Q: What chemical problem does this site pose for an antibody?

A: The target, the N-terminal domain of a bacterial ATP synthase F1 delta/epsilon subunit, presents strands and loops where greasy side chains lie among charged ones. A binder has to cover the former without stranding the latter away from water. All structures and outcomes here are computed, not measured.

Q: These are the sequences, numbered sequentially along each chain rather than by an antibody scheme.

Target: MKKFKFELVGIEKNYLEEEIEALICETDLGEISILANHHPLITVVKKGEIKIKKNGEIQKILLPFDSILEVKENKARILTMFPI

Starting antibody: VH: DVQLQESGPSLVKPSQTLSLTCSVTGDSIIIIISSWIRKFPGNRLEYMGYVLLKGGTNYNPSLKSRISITRDTSKNQYYLDLNSVTTEDTATYYCANGNYVYWGQGTLVTVSA VL: DIVLTQSPATLSVTPGNSVSLSCRASQSVDDNLHWYQQKSHESPRLLIKYATTRASGIPSRFRGRGRGTRFRLSINSVETEDFGMYFCQQISSPNTTFGGGTKLEIK

A model of the two together, with the target as the first chain:
């Protein structure tokens, strides 16, 4: 399965960096799935559960605040205002 | 699904360090924020602190001089150390994730001479 | 710290009747508020997450409302298993805080 870099980022620090196969999250327009080499995208991601597929397994991440997803150059970054 | 389970001694003497372990088992979830909460007799709940996946911490100011929260990613475990305990630290101790959707069953720790 | 004030402290109700519990925050927490039920000798049971969303397995008679500083938990047609303590919790700040609780008891 093709992979891309996923980051969960706050104001001062990366909270999580992983090579993943898929990112599944909820936007104002519904659920989206990001795979490797996805077209560039910037959107709001709703708080709650998001999912990553890593090494064939689905893992859940609990996102405490609405955040911004940025996808470009085979990399997906969620920018969160979570005060951690 | 995901289970959090506290373990450690149920009785600690005053002036000693209370040490607890939270073990995470079950479903695949990445816990970014691992928190400790306690409930005193009389049903008051108090946030104690958390540790982040990469080791950063946040502590309740009332405990900051006595508390340490750490983690071991290889064991899926998180730890609470509370130094210099008194009888006022008698409580039920819970681990929880940072969104407080998942909680452990709780463990009663009595501080008594 | 964000102070949560729950009212009433105690609420007596006959099973079958409906009740509404209040939680007020000292400053806006947006919808970052959870409601819990806690019975004696048990861990908190998450009822409502993010002010309005029922947690998995929670009966539809539980309903959360509110945003900002004022929140309510409604229980329609209270059942005997509903008696116990109810807490609100804000997760808007790193230093999460809890309300003092409302005891729901049989009238």
């Amino acid at each position: 399965m093709k992979k891309f870099k996923f980051e969960l980022v706050g104001i001062e620090k990366n909270y999580l960096e992983e090579e993943i196969e898929a990112l599944i999250c909820e936007t104002d327009l519904g659920e989206i799935s990001i795979l490797a080499n996805h077209h560039p995208l910037i959107t709001v991601v709703k708080k709650g559960e998001i999912k990553i597929k890593k090494n064939g397994e689905i893992q859940k991440i609990l996102l405490p605040f609405d955040s911004i997803l940025e996808v470009k150059e085979n990399k997906a970054r969620i920018l969160t205002m979570f005060p951690i | 699904d995901v289970q959090l389970q506290e373990s450690g001694p149920s009785l600690v003497k005053p002036s000693q360090t209370l040490s607890l372990t939270c073990s995470v088992t079950g479903d695949s979830i990445i816990i970014i924020i691992s928190s400790w909460i306690r409930k005193f007799p009389g049903n008051r709940l108090e946030y104690m602190g958390y540790v982040l996946l990469k080791g950063g911490t946040n502590y309740n100011p009332s405990l900051k001089s006595r508390i340490s929260i750490t983690r071991d990613t290889s064991k899926n475990q998180y730890y609470l150390d509370l130094n210099s305990v008194t009888t006022e630290d008698t409580a039920t101790y819970y681990c929880a994730n940072g969104n407080y959707v998942y909680w452990g069953q709780g463990t009663l720790v009595t501080v008594s001479a | 710290d964000i102070v949560l004030t729950q009212s009433p402290a105690t609420l007596s109700v006959t099973p079958g009747n409906s009740v509404s519990l209040s939680c007020r925050a000292s400053q806006s927490v947006d919808d970052n508020l959870h409601w819990y039920q806690q019975k004696s000798h048990e861990s908190p049971r998450l009822l409502i997450k993010y002010a309005t969303t029922r947690a998995s397995g929670i009966p539809s008679r539980f309903r959360g409302r509110g945003r900002g500083t004022r929140f309510r938990l409604s229980i329609n047609s209270v059942e005997t298993e509903d008696f116990g303590m109810y807490f609100c919790q804000q997760i808007s700040s790193p230093n999460t805080t809890f309300g003092g609780g409302t005891k729901l008891e049989i009238k």

Does light N95L bind better or worse than the starting design?

A: Better, by prediction, so it becomes the current lead. Neither asparagine nor leucine at this CDR-L3 position touches the target steadily, and packing is lost between heavy S28 and target Q59 and between light P94 and target P83. The contacts do not explain the gain.

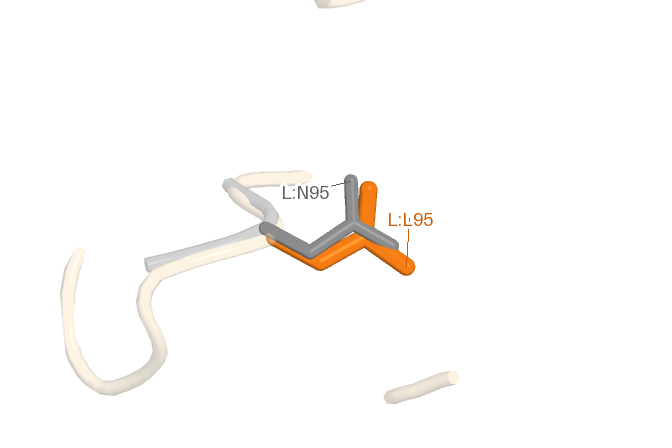
Light N95L, with no target residue near enough to draw; close-ups show old side chains in gray, new ones in orange and target residues in blue. In every panel, a dashed line is a polar contact in that particular model; the text follows the consensus of the predictions, so the two can differ.

Q: Good or bad for binding: heavy I33L/Y102K?

A: Very bad, the prediction says. In the current lead, heavy I33 in CDR-H1 grazes target P64, and heavy Y102 in CDR-H3 rests on target L62. The variant has no reliable pose. Putting a charge beside leucine may be costly, but either replacement could be responsible.

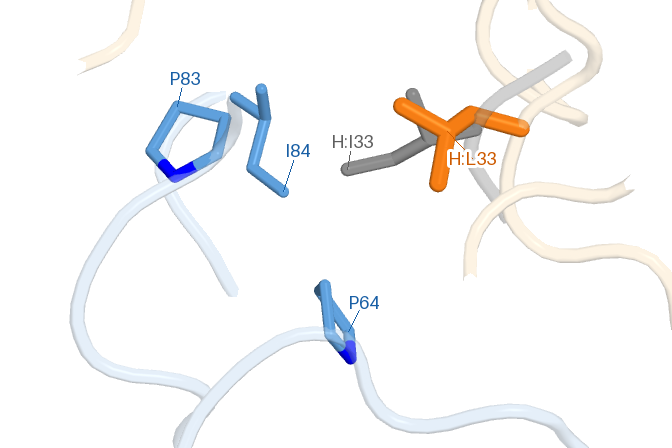
Heavy I33L beside target P64, P83 and I84.

Q: Would heavy I30Y/light S92A outcompete the current lead?

A: No, it is expected to lose badly. Heavy I30 in CDR-H1 nestles against target L16, Q59 and I61 while its backbone hydrogen-bonds to that of target K60. Light S92 in CDR-L3 only brushes target F65. The variant cannot be placed confidently. Heavy I30 has more to lose, though this pair cannot assign blame.

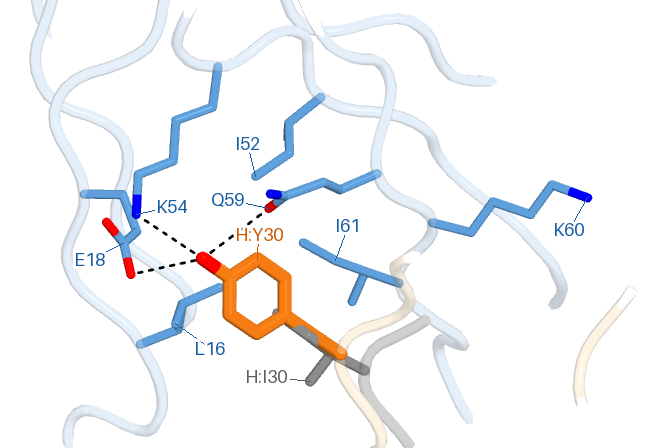
Heavy I30Y near target L16, Q59, K60 and I61.

Q: Does heavy G98A/light N32Q push affinity up or down?

A: Sharply down, as modelled, leaving the binding mode uncertain. Heavy G98 in CDR-H3 has no steady contact, while light N32 in CDR-L1 hydrogen-bonds to target K47. Glutamine's extra carbon might misplace the amide, or alanine might disturb the heavy loop.

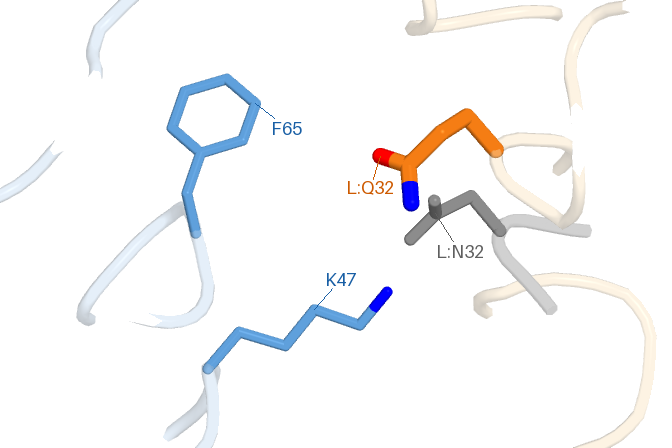
Light N32Q beside target K47 and F65.

Q: What does heavy I30Y do on its own?

A: It greatly weakens predicted binding, and no trustworthy pose emerges. This replacement is therefore enough for a large loss without light S92A. The ring is probably too bulky for the space by target L16 and I61, and may disrupt the backbone pairing with target K60.

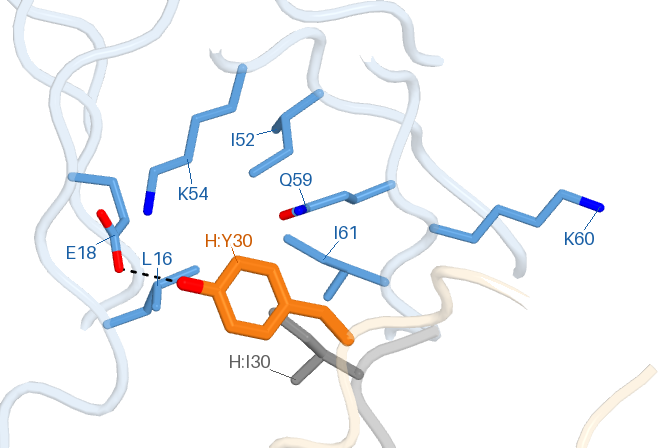
Heavy I30Y alone, near target L16, Q59, K60 and I61.

Q: How does heavy Y50E rate?

A: Most likely very harmful, with no dependable pose computed. This CDR-H2 tyrosine has no steady target contact in the current lead, so lost contacts offer no explanation. The ring may support the antibody's own loops, or a carboxylate may be unwelcome near target P83 and I84.

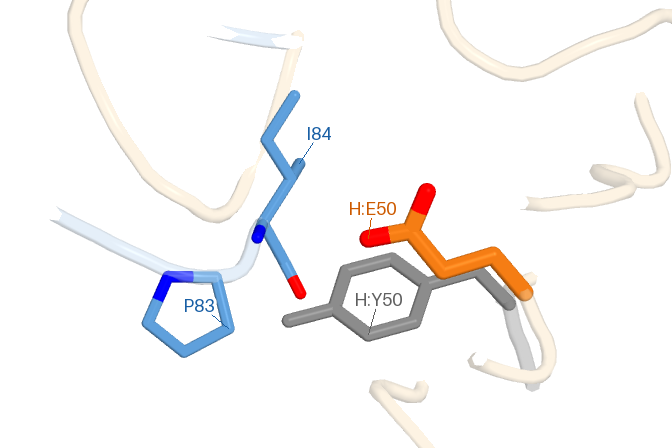
Heavy Y50E near target P83 and I84.

Q: Is heavy D27Q/I30Q a better or worse binder than the current lead?

A: Much worse; predicted binding drops and the pose becomes unreliable. Heavy D27 in CDR-H1 forms a salt bridge with target K60, which neutral glutamine cannot keep. The other glutamine brings a polar amide to where heavy I30 meets target L16 and I61. Either could hurt.

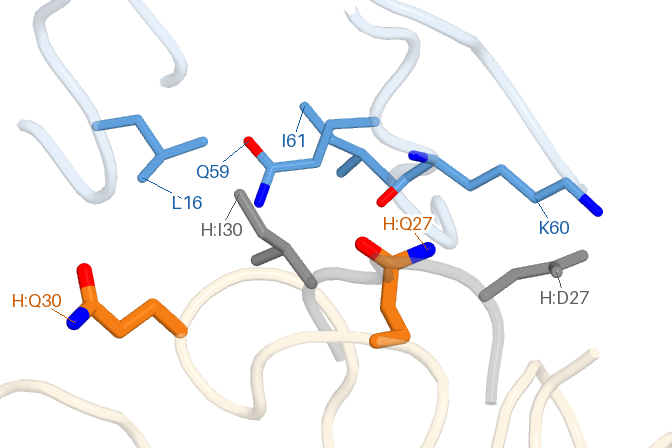
Heavy D27Q/I30Q beside target L16, Q59, K60 and I61.

Q: Is heavy S28D/N99P good or bad for binding?

A: Good, according to the prediction, and both replacements enter the current lead. In CDR-H1, aspartate loses serine's hydrogen bond to target Q59 but keeps the backbone bond to target K60. In CDR-H3, heavy N99 lies against target L62 and P64, whereas proline makes no steady contact.

Heavy K54 gains a hydrogen bond to target N14, while heavy I32 and Y102 lose their packing on target I61 and L62, respectively. These contacts hardly explain an improvement. Proline may stiffen the loop helpfully, but neither replacement can be credited alone.

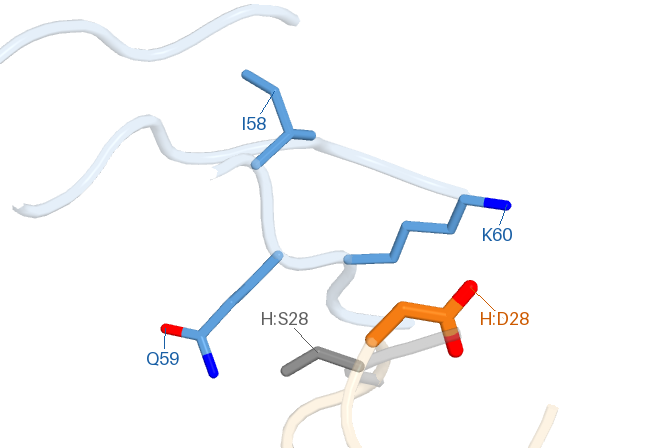
Heavy S28D beside target I58, Q59 and K60.

Q: Would heavy G98P outcompete the current lead?

A: Yes, on the prediction it plausibly would, and it is carried forward. Where glycine has no steady contact, proline lightly touches target L62 and P64, and heavy Y102 returns to target L62. Adjacent prolines may hold CDR-H3 in a shape that suits this nonpolar patch. The earlier alanine offers less restraint, although its effect is never isolated.

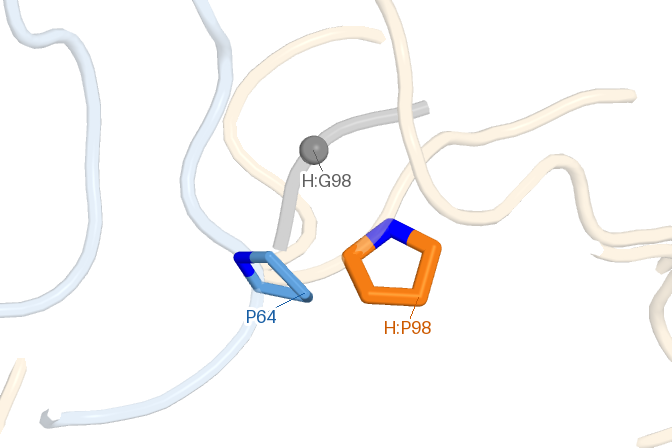
Heavy G98P beside target P64.

Q: Which way does heavy G56A/light I91M move affinity?

A: Far down, in the model, with no convincing placement. Heavy G56 in CDR-H2 makes a backbone hydrogen bond to target E12, and light I91 in CDR-L3 leans on target K47. Alanine could restrict a turn that favors glycine, or flexible methionine could fit less snugly.

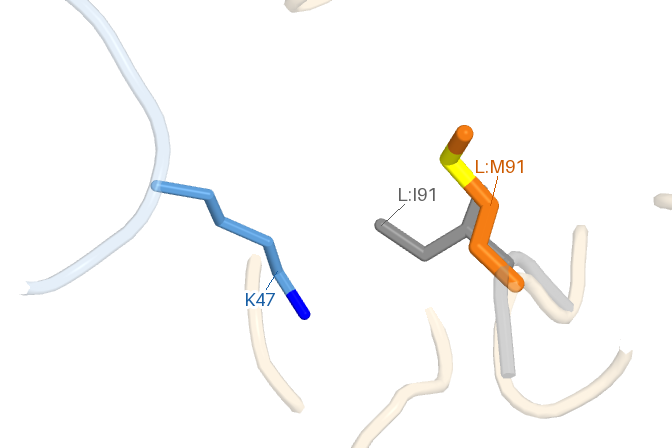
Light I91M beside target K47.

Q: What does heavy L53S do to binding?

A: It is predicted to weaken binding severely. This CDR-H2 leucine sits against the ring of target Y15, and with serine the pose is uncertain. A small polar side chain probably leaves that aromatic surface uncovered.

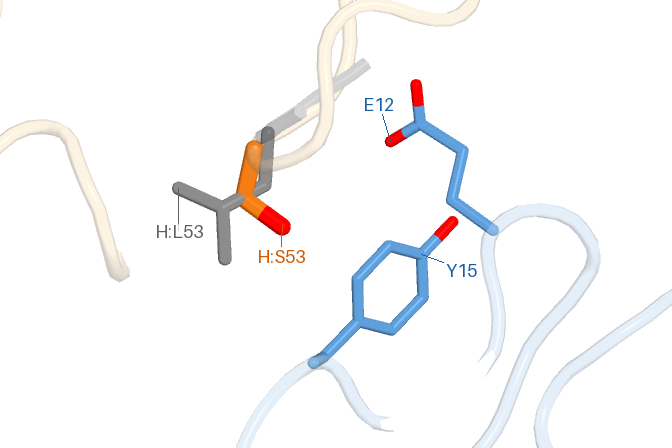
Heavy L53S beside target E12 and Y15.

Q: How would you rate heavy D27Q alone?

A: Most likely very harmful, as computed, and without a credible pose. Heavy D27 both packs against target K60 and pairs with its charge. Glutamine can still hydrogen-bond, so the loss suggests that the negative charge matters, perhaps along with aspartate's shorter reach.

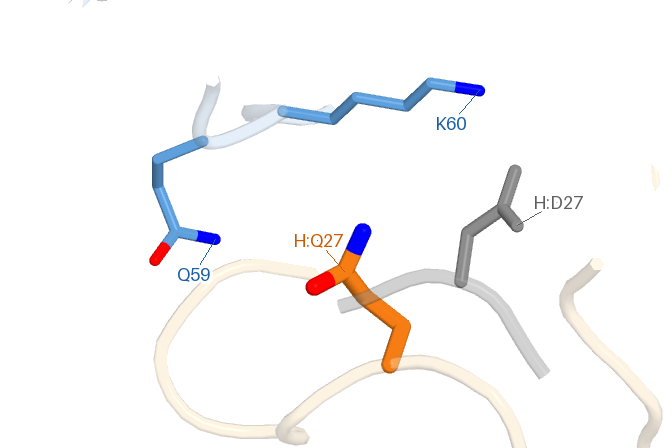
Heavy D27Q beside target Q59 and K60.

Q: Does heavy D28S/light Y50I bind better or worse?

A: Better; predicted binding improves, and this becomes the current lead. Heavy D28 merely rests against target Q59. The restored serine hydrogen-bonds to it through both side chain and backbone, and pairs with the backbone of target K60.

In CDR-L2, isoleucine packs against target K47 as tyrosine does, and heavy P98 settles onto target P64. The added hydrogen bonds are a plausible reason, but the two replacements are not separated.

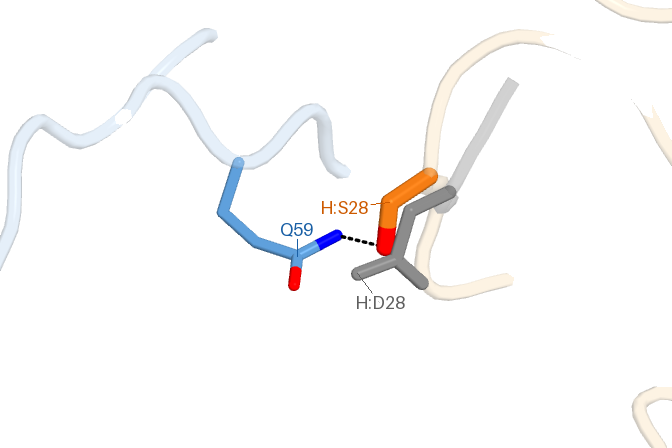
Heavy D28S beside target Q59.

Q: Good or bad: heavy P99K?

A: Very bad, by prediction. In the current lead, heavy P99 now fits against target K47, G48 and L62, while the lysine variant finds no reliable pose. Lysine probably loosens the loop and brings a positive charge too close to target K47.

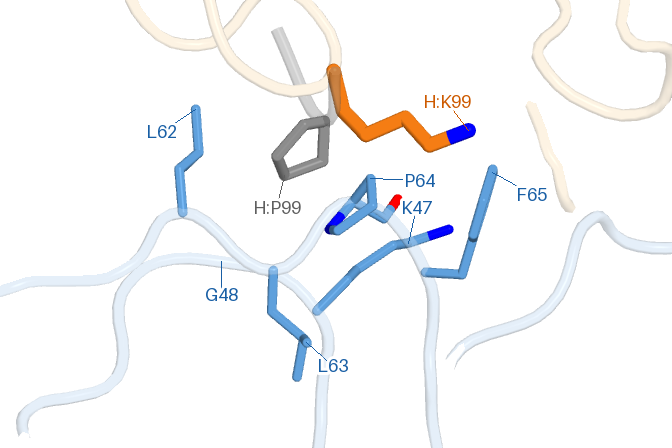
Heavy P99K near target K47, G48, L62 and P64.

Q: Would heavy I29S/G56K outcompete the current lead?

A: No, it is expected to lose by a wide margin. Heavy I29 in CDR-H1 spans target K60, I61 and L62, whereas serine only skims target K60. Heavy S28 also loses its backbone bond to target Q59. Heavy K56 gains packing and a backbone hydrogen bond with target E12, which glycine only grazes here. Lost hydrophobic cover is the likelier cause, though both variants that replace heavy G56 fare poorly.

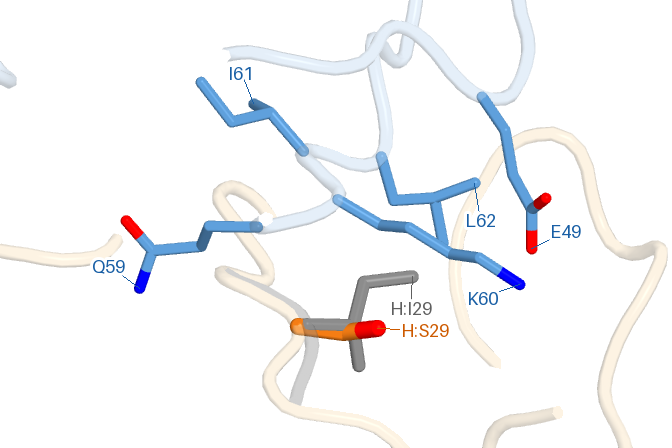
Heavy I29S near target K60, I61 and L62.

Q: Which design is best overall?

A: The one carrying heavy G98P/N99P and light Y50I/N95L, with heavy S28 restored. It is predicted to bind far better than the start, with a confidently modelled interface.

Final antibody: VH: DVQLQESGPSLVKPSQTLSLTCSVTGDSIIIIISSWIRKFPGNRLEYMGYVLLKGGTNYNPSLKSRISITRDTSKNQYYLDLNSVTTEDTATYYCANPPYVYWGQGTLVTVSA VL: DIVLTQSPATLSVTPGNSVSLSCRASQSVDDNLHWYQQKSHESPRLLIKIATTRASGIPSRFRGRGRGTRFRLSINSVETEDFGMYFCQQISSPLTTFGGGTKLEIK

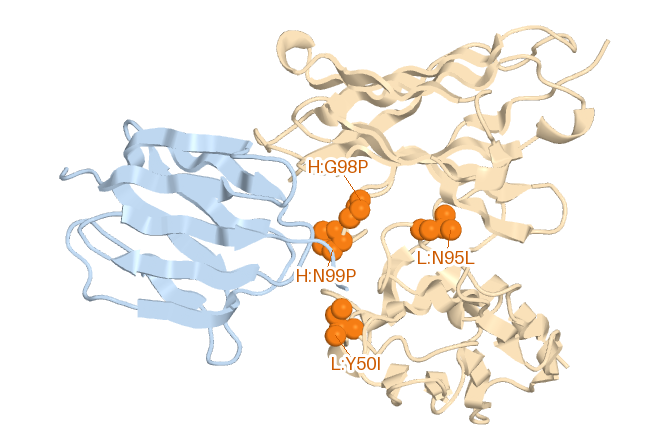
The final complex, with the target pale blue, the binder pale orange and side chains that differ from the start as orange spheres.

Q: What does this target want from a binder?

A: The predictions favor a CDR-H1 that pairs backbone to backbone with target K60 and L62. Along it, they favor aspartate at heavy 27 for target K60, serine at heavy 28 for target Q59, and isoleucines at heavy 29 and 30 over target L16, I61 and L62. Heavy I32 and I33 extend the hydrophobic cover to target Y15, P64, F65 and F82.

They also favor leucine at heavy 53 against target Y15, and prolines at heavy 98 and 99 near target L62 and P64. Heavy Y102 packs on target L62 and hydrogen-bonds to target E49, while light N32 and I50 meet target K47, though none of these three is tested alone. Leucine at light 95 is preferred for unclear reasons.

The predictions argue against neutralizing heavy 27, or putting a bulky ring at heavy 30, glutamate at heavy 50, a small polar residue at heavy 53 or a positive charge at heavy 99.